# Fitting a nanobody to a Knr4/Smi1-like domain

The target, a Knr4/Smi1-like domain-containing protein from Bacteroidota: MTEFTLKWRFTEEEYDCLPEQHLNEFKPLDKVGAEFLADFLSDCKVHSKLPFKNGMFRNLDKAKILENNDKEITKWLYQRTIPFEKEVFLSWDGNNGMITKWKFVVKYWNSIFYGGADDLTVFDQSLEWILFFFHEDEIHFGTNKNYEPIAEFDEEWFVI

The starting nanobody: AVQLQASGGGFVQPGGSLRLSCAASGFTSLLSIDGWFRQAPGKEREFVSAIGRIPEKTYYADSVKGRFTISRDNSKNTVYLQMNSLRAEDTATYYCARNLRLTVNVILTVSGYDVWGQGTQVTVSS

Modelled complex:
């Protein structure tokens, strides 16, 4: 974490200070790794049209970030049916990338994404889905999997 | 399971050339990165070169830039290291490695690689 330019989002008192055991699961990429990840998204033309290249995904969904709807966004992310222990890649840009678990994206999305400042792409090695946080306070989800949202949300499943 | 087999080492005079091959078997991810490392006696294993699959981007240690070329033949699932203008300091055991999952934070160091092949000896001597 000491080399990560965005670490202040997770460690400073005026923001959500994450427990050390959760911070240990946030694995920032160095510049070479962050560039590789961003170049992968560019070579695949993921964002050649926003939110995604036309026809890239059979199933699309979105949520809008509003004042005081953080719990609804957390619930919406929870309902994407991605396995909670799944290792995921985060790419903000060619300088900033990270590996963490999906459960921490769900739990800490509001520390990971700042509207007006960020575009953020989240995906895993399956390449079957992409989550895109757009700087205009929209979250877009694309998937080629059959998909049934989880109906029930339990905030306590975040306990390790 | 992924297995890597390095070959092509040998004895060569200074200024000569060798081509190393790393044949892979088993699963391949589009995000995988293949690397070459080397270790001289009494020294730590050091980065030589790497190549991504998508993007097909190449990386070189400063000491080998302009002399070594990494390439891939996807039809043979094989990565090559063409070593030209060889010098005595290139003498080492050469290892190929693969980062299968992009779960490590560093592409240019030993810790960035999950799977390792057996070494092949390169000796540059008059």
């Amino acid at each position: 974490m000491t080399e990560f330019t965005l670490k202040w989002r997770f460690t400073e008192e005026e923001y959500d200070c994450l427990p050390e055991q959760h911070l240990n699961e946030f694995k920032p990429l160095d510049k070479v790794g962050a560039e590789f990840l961003a170049d992968f998204l560019s070579d695949c033309k993921v964002h050649s049209k926003l939110p995604f290249k036309n026809g890239m995904f059979r199933n699309l969904d979105k949520a809008k970030i509003l004042e005081n709807n953080d719990k609804e966004i957390t619930k919406w992310l929870y309902q994407r049916t991605i396995p909670f222990e799944k290792e995921v890649f985060l790419s903000w840009d060619g300088n900033n990338g990270m590996i963490t678990k999906w459960k921490f994206v769900v739990k800490y999305w509001n520390s990971i994404f700042y509207g007006g400042a960020d575009d953020l792409t989240v995906f895993d090695q399956s390449l079957e889905w992409i989550l895109f946080f757009f700087h205009e306070d929209e979250i877009h989800f694309g998937t080629n999997k059959n998909y049934e949202p989880i109906a029930e949300f339990d905030e306590e499943w975040f306990v390790i | 399971a992924v297995q890597l087999q390095a070959s092509g080492g040998g004895f060569v005079q200074p200024g000569g050339s060798l081509r190393l091959s790393c044949a892979a078997s088993g699963f391949t991810s589009l995000l995988s990165i293949d690397g070459w490392f080397r270790q001289a006696p009494g020294k730590e294993r050091e980065f030589v070169s790497a190549i991504g699959r998508i993007p097909e981007k190449t990386y070189y240690a400063d000491s080998v830039k302009g002399r070594f070329t990494i390439s891939r033949d996807n039809s043979k699932n094989t990565v090559y290291l063409q070593m030209n203008s060889l010098r005595a300091e290139d003498t080492a055991t050469y290892y190929c490695a693969r980062n299968l999952r992009l779960t490590v934070n560093v592409i240019l160091t030993v810790s960035g690689y999950d799977v390792w092949g057996q070494g092949t000896q390169v000796t540059v001597s008059s």

The site centers on a target helix bearing hydrophobic V32, F36 and F40 beside acidic E35 and D39. Nearby lie the target's strand residues E87, F89 and I99 and loop residues L29, D30, Q125 and L127. Numbering runs sequentially along each chain rather than following an antibody scheme.

Every structure and every effect on binding here comes from computation, not experiment. Each step changes the template, meaning the best design so far, and is compared with it.

## The helix face and its rim

Do L31F in CDR1 and I54F in CDR2 cost us anything in binding? Yes, a great deal of predicted binding is lost. In the template, both residues rest against target F40, and binder L31 also reaches target F89 and Q125. The variant cannot be placed reliably. Two added rings may crowd F40, but neither change is tested alone.

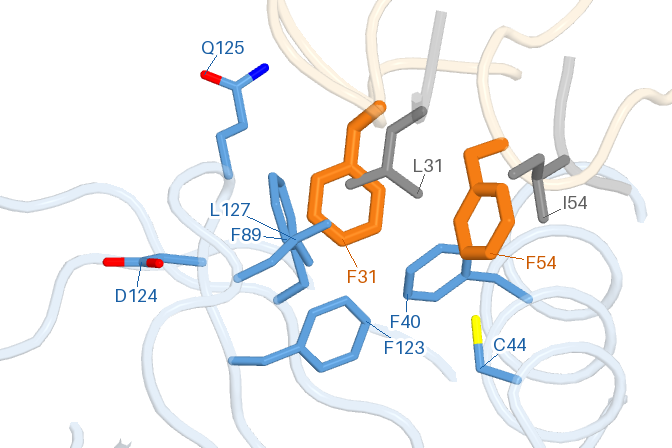
L31F and I54F near target F40, F89 and Q125, with old side chains gray, new ones orange and target residues blue. Throughout, dashed lines are the polar contacts of just the one model drawn; some don't hold up in repeat predictions, and the text doesn't count them.

After N99D and T103Y in CDR3, how well does this binder bind? The prediction is about as well as before, so the template stays. Binder position 99 makes no lasting contact either way. T103 lies against target E87, whereas Y103 only grazes target I99. Binder N105 loses its hydrogen bond to the target's P28 backbone and binder L108 leaves target V32, at no evident net cost.

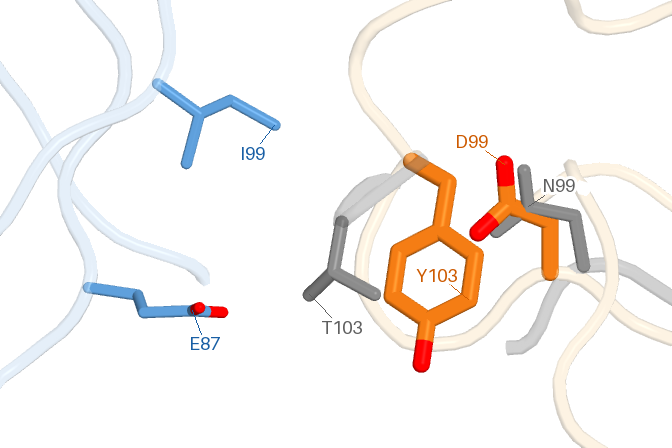
T103Y and N99D, with target E87 and I99.

Can P55Y in CDR2 be regarded as beneficial for engaging the target? No, it is predicted to be highly detrimental. Binder P55 nestles against target F36, D39 and F40, and with tyrosine no dependable binding arrangement emerges. Proline's compact ring probably fits the helix surface while also restraining the loop.

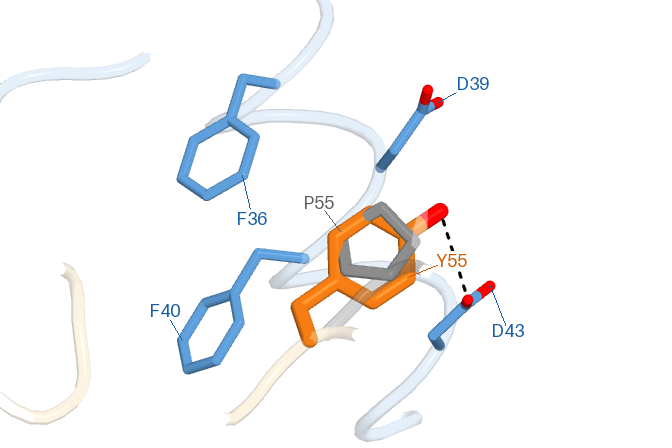
P55Y beside target F36, D39, F40 and D43.

Any binding benefit from P55A with N105I? None: the pair is a large predicted liability. It removes the proline from the helix and the CDR3 amide that bonds to the target's P28 backbone, leaving no trustworthy complex. Alanine is unlikely to crowd anything, so proline's shape may matter, though N105I could share the blame.

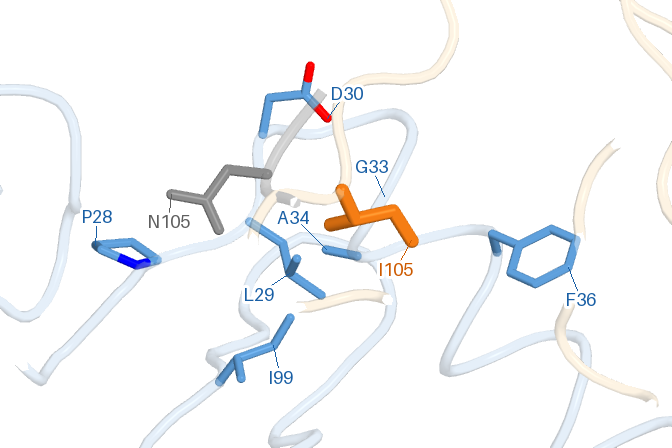
N105I overlaid on the template's pose, near target P28, L29 and D30.

## The target's loops and the surface between them

Does S29H in CDR1 cost us any binding? No, it gains predicted binding and enters the template. Serine only brushes target Q125, while histidine packs against it, and binder L31 adds a backbone hydrogen bond to the same glutamine. The larger polar ring plausibly closes a gap and settles CDR1 against this loop.

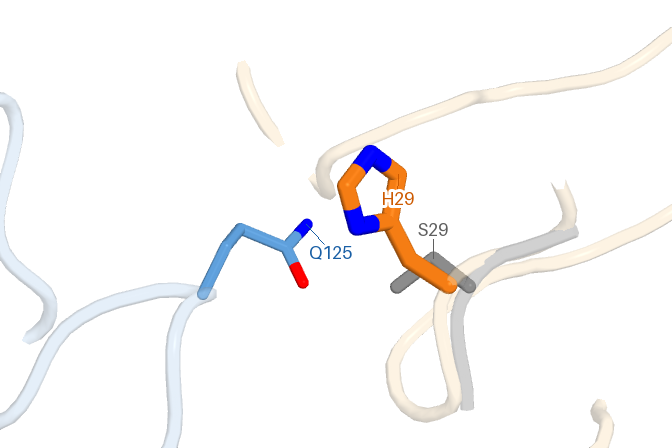
S29H beside target Q125.

After T103D and V104F in CDR3, how well does the nanobody bind? Far better, by prediction, and both changes are carried forward. V104 hardly reaches target L29, but F104 lies among target L29, F36, L37 and F89. Position 103 gives up faint contact with target E87 and I99.

Elsewhere, binder H29 gains a hydrogen bond to the target's Q125 backbone and contact with L127, and binder K57 packs against target D39. Binder L31 loses its backbone bond and its contacts with target F36 and F89. An aromatic ring filling a hydrophobic hollow is the likeliest explanation, although D103 may contribute.

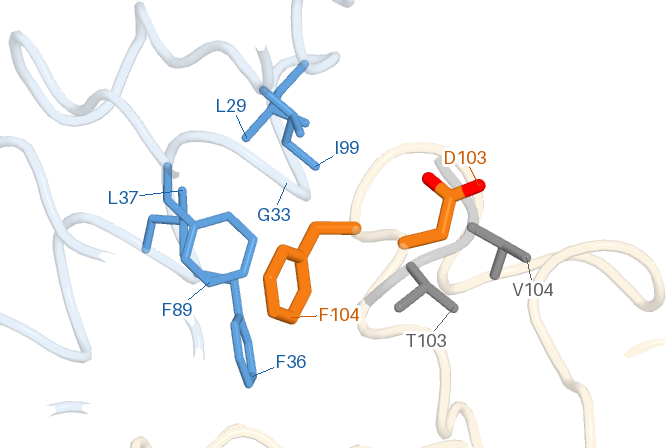
V104F and T103D near target L29, F36, L37 and F89, with the old binder overlaid on the new pose.

Can N105S with V106G be regarded as beneficial? Yes, modelled binding improves, and both join the template. Binder N105 touches target L29 and bonds to the backbone of P28 and D30, while serine merely skims L29 and D30. Position 106 has no persistent contact before or after. The contacts do not explain the gain; perhaps smaller residues ease strain in CDR3.

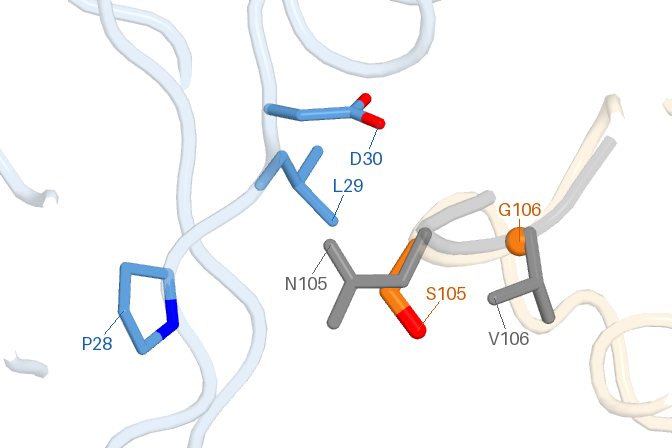
N105S and V106G, with target P28, L29 and D30.

Any binding benefit from I33R in CDR1 with S105Y in CDR3? None, and the predicted loss is large. Binder I33 sits against target F36, which arginine scarcely meets. Y105 does pack against target L29 and I99, and binder F104 reaches target F123. However, binder H29 and L30 both leave target L127, and H29 loses its bond to the Q125 backbone. The added CDR3 packing apparently cannot offset a loosened CDR1.

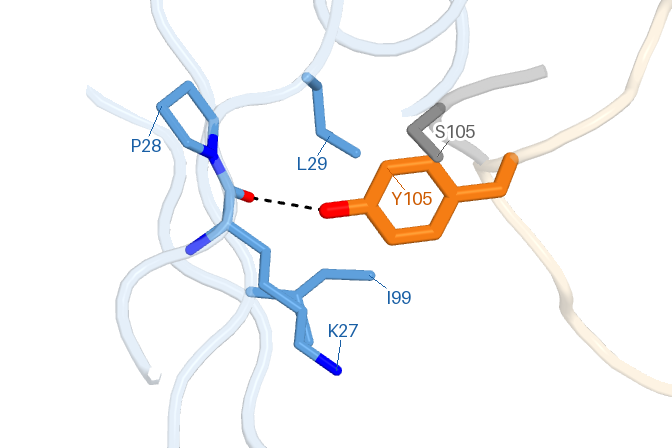
S105Y near target K27, P28, L29 and I99.

## Around the target's F36, F40 and F89

Do L31F and I107P cost us anything? Yes, predicted binding falls steeply, with no convincing placement of the binder. In the template, L31 meets target F40, and I107 in CDR3 covers target V32 and F36. Phenylalanine may be too bulky, proline may distort the loop, or both.

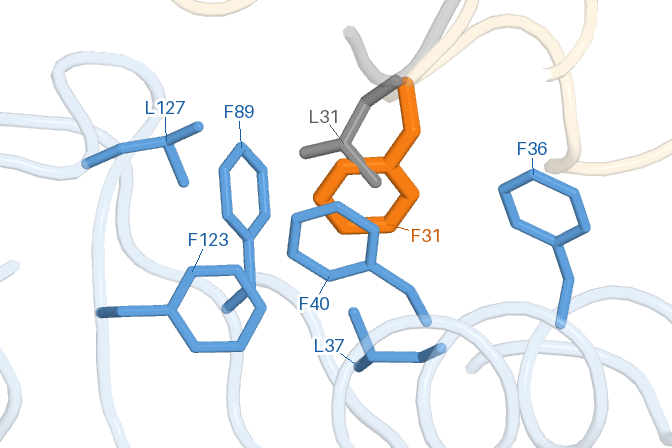
L31F among target F36, L37, F40 and F89.

After L102R and F104L in CDR3, how well does this binder bind? It is expected to bind much less well, and its position becomes uncertain. Binder L102 and F104 both lean on target F89 in the template. Arginine would bring charge to that nonpolar patch, and leucine would fill less of the hollow, so either could be responsible.

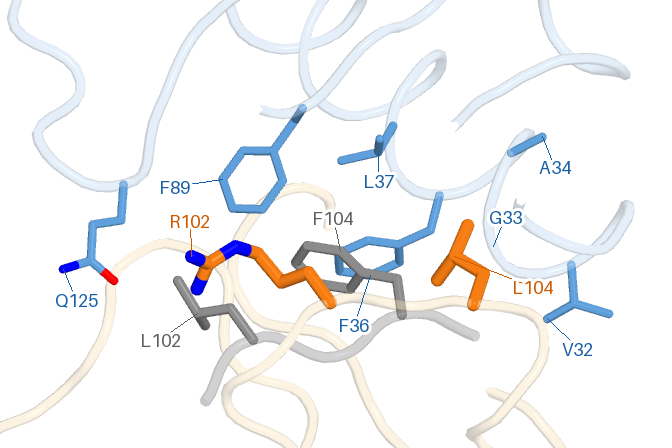
F104L and L102R overlaid on the template's pose, near target F36, L37 and F89.

Can I33A in CDR1 with Y59W in CDR2 be considered beneficial? No, the computed effect is strongly detrimental. Alanine loses I33's contact with target F36, while tryptophan keeps Y59's contact with target V32 and extends to F36. Binder L31 also reaches F36, but binder H29 loses its hold on the target's Q125 backbone and L127, and binder K57 stops packing against target D39. The new contacts seem a poor substitute for those lost.

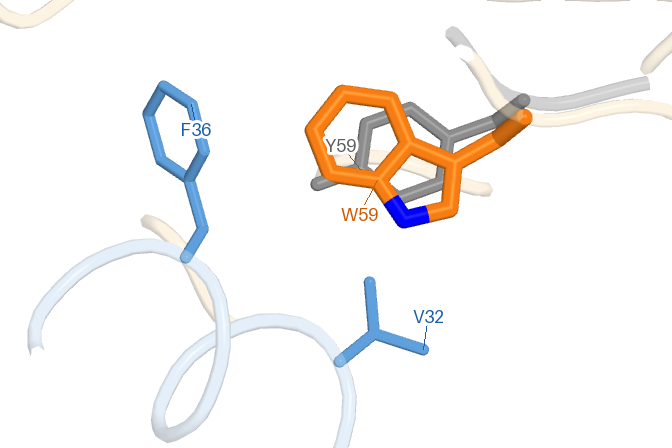
Y59W beside target V32 and F36.

Any benefit from G52D in CDR2 with S105H in CDR3? None: this is a severe predicted liability, without a reliable complex to inspect. In the template, G52 just touches target F36, and S105 lightly meets target L29 and D30. Aspartate may force charge against the aromatic ring, and histidine may crowd the rim.

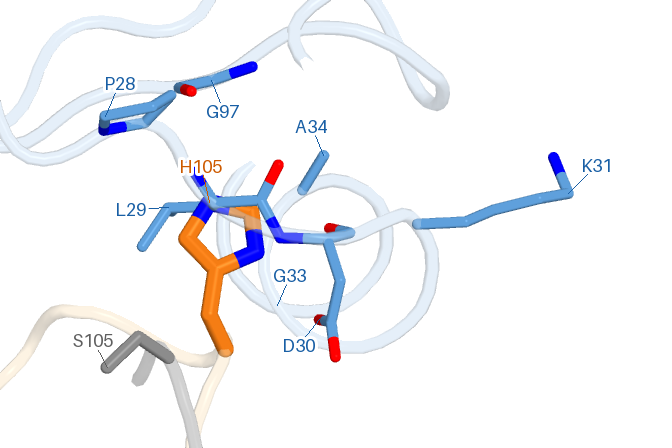
S105H overlaid on the template's pose, near target P28, L29 and D30.

Does Y59W alone cost us anything? No, predicted binding holds about level, and the template keeps tyrosine. Tryptophan again adds target F36 to its V32 contact, and binder I54 and P55 reach target D43, without a clear gain. This points to I33A as the damaging half of the earlier pair, at least alongside W59.

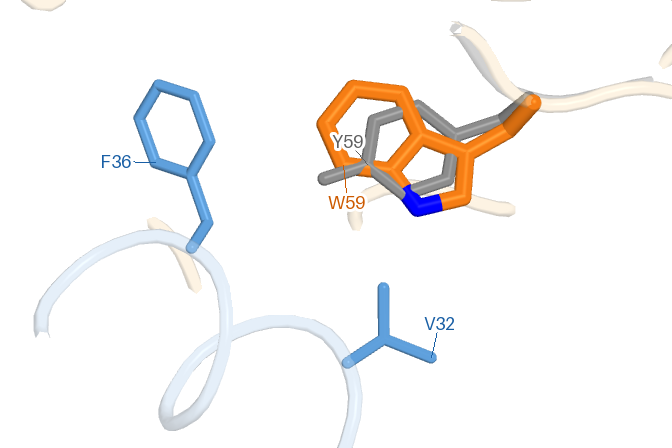
Y59W with target V32 and F36.

After L31I, how well does the nanobody bind? Far less well, according to the prediction. Isoleucine keeps leucine's contact with target F40 and adds F89. Yet binder H29 leaves target L127 and trades its bond to the Q125 backbone for another hydrogen bond to that residue. Branching nearer the backbone probably shifts CDR1, so equal size and similar hydrophobicity need not make side chains interchangeable.

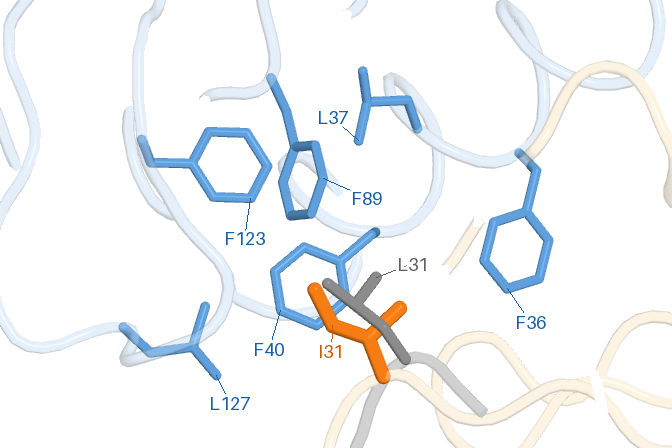
L31I among target F36, F40, F89 and L127.

Can L31G with Y59E be regarded as beneficial? No, modelled binding suffers badly, and no credible arrangement remains. Glycine removes the side chain that meets target F40. Glutamate replaces the ring on target V32 with a negative charge near an acidic helix. Both are plausible causes.

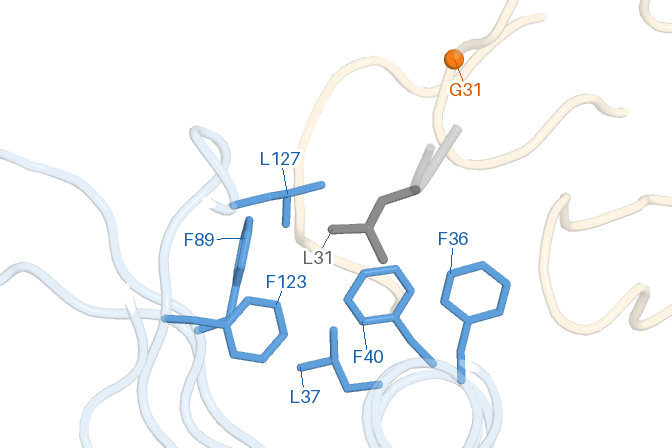
L31G overlaid on the template's pose, near target F36, F40 and F89.

## The hollow by the target's L29 and L37

Any binding benefit from F104V with S105D? None: the predicted penalty is large. Valine touches target L29, G33 and F36 but falls short of L37 and F89. Binder D105 packs against target L29 and bonds to the D30 backbone, yet sits near D30's negative charge. Binder H29 loses its Q125 backbone bond and L127 contact, and binder K57 its packing on target D39. Underfilling and repulsion may both contribute.

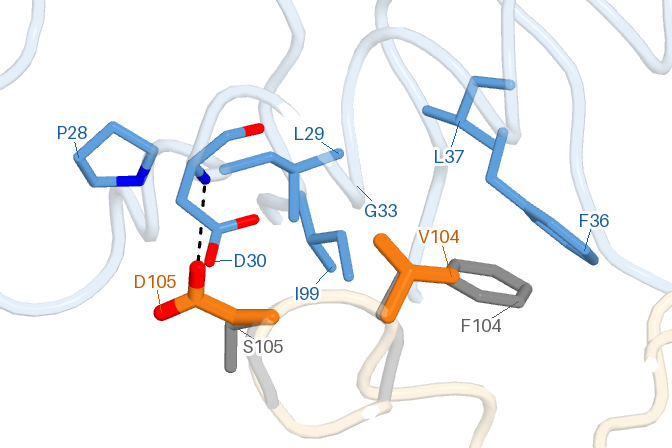
F104V and S105D near target L29, D30, F36 and L37.

Do F104R and L108I cost us anything? Yes, much of the predicted binding goes. Arginine makes none of F104's contacts in the hollow, and isoleucine loses L108's contact with target V32. Binder L31 and L102 now meet target F36, and the binder's L100 backbone bonds to target Q125, but H29 and K57 suffer the same losses as in the previous step. The hollow probably cannot accommodate a charge, though L108I is not cleared.

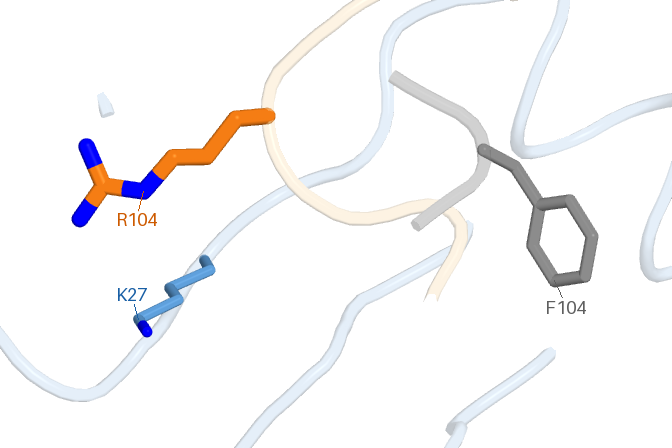
F104R and target K27, with the old binder overlaid on the new pose.

After P55E and F104M, how well does this binder bind? Much worse by computation, with no well-defined complex. Glutamate would put a negative charge where proline meets target F36, F40 and acidic D39. Methionine is hydrophobic but lacks the rigid ring that spans the hollow. Their effects cannot be separated.

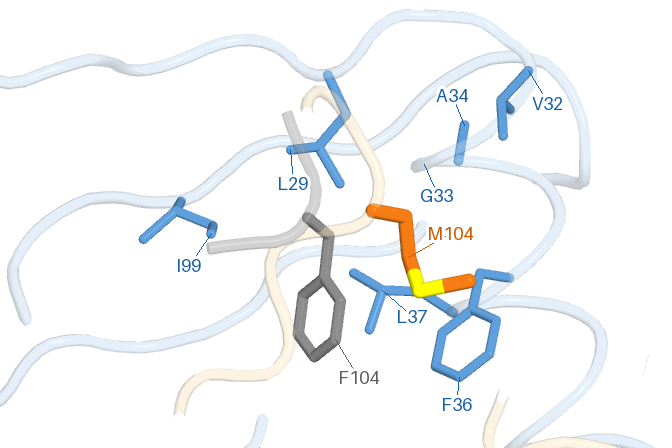
F104M overlaid on the template's pose, near target L29, F36 and L37.

## The whole interface

The best design carries S29H, T103D, V104F, N105S and V106G. It has a confidently modelled interface and is predicted to bind far better than the start.

Its sequence: AVQLQASGGGFVQPGGSLRLSCAASGFTHLLSIDGWFRQAPGKEREFVSAIGRIPEKTYYADSVKGRFTISRDNSKNTVYLQMNSLRAEDTATYYCARNLRLDFSGILTVSGYDVWGQGTQVTVSS

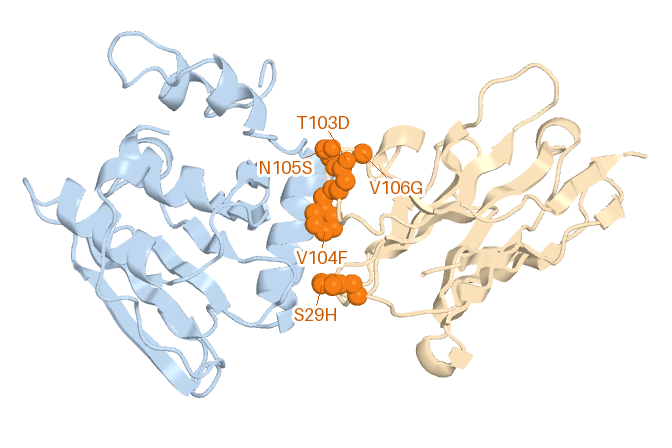
The final complex, with the target pale blue, the binder pale orange and side chains that differ from the start as orange spheres.

The predictions favor closely fitted hydrophobic side chains over the target's helix and F89. On the binder, that means phenylalanine at 104 for the hollow, leucine at 31 against target F40, isoleucine at 33 against target F36, and proline at 55 on the helix. Single changes support L31 and P55, while the case for F104 rests on pairs. Binder I54, L102, I107 and L108 complete this surface, and position 59 accepts tyrosine or tryptophan.

At the edges, the favored design holds the target's Q125 and L127 loop with H29 and L30, forms salt bridges from K57 to target E35 and D39, and keeps positions 105 and 106 small. The predictions argue against charge on the hydrophobic face, acidic side chains near target D30 or D39, and extra packing that comes at the expense of H29's hold on the loop.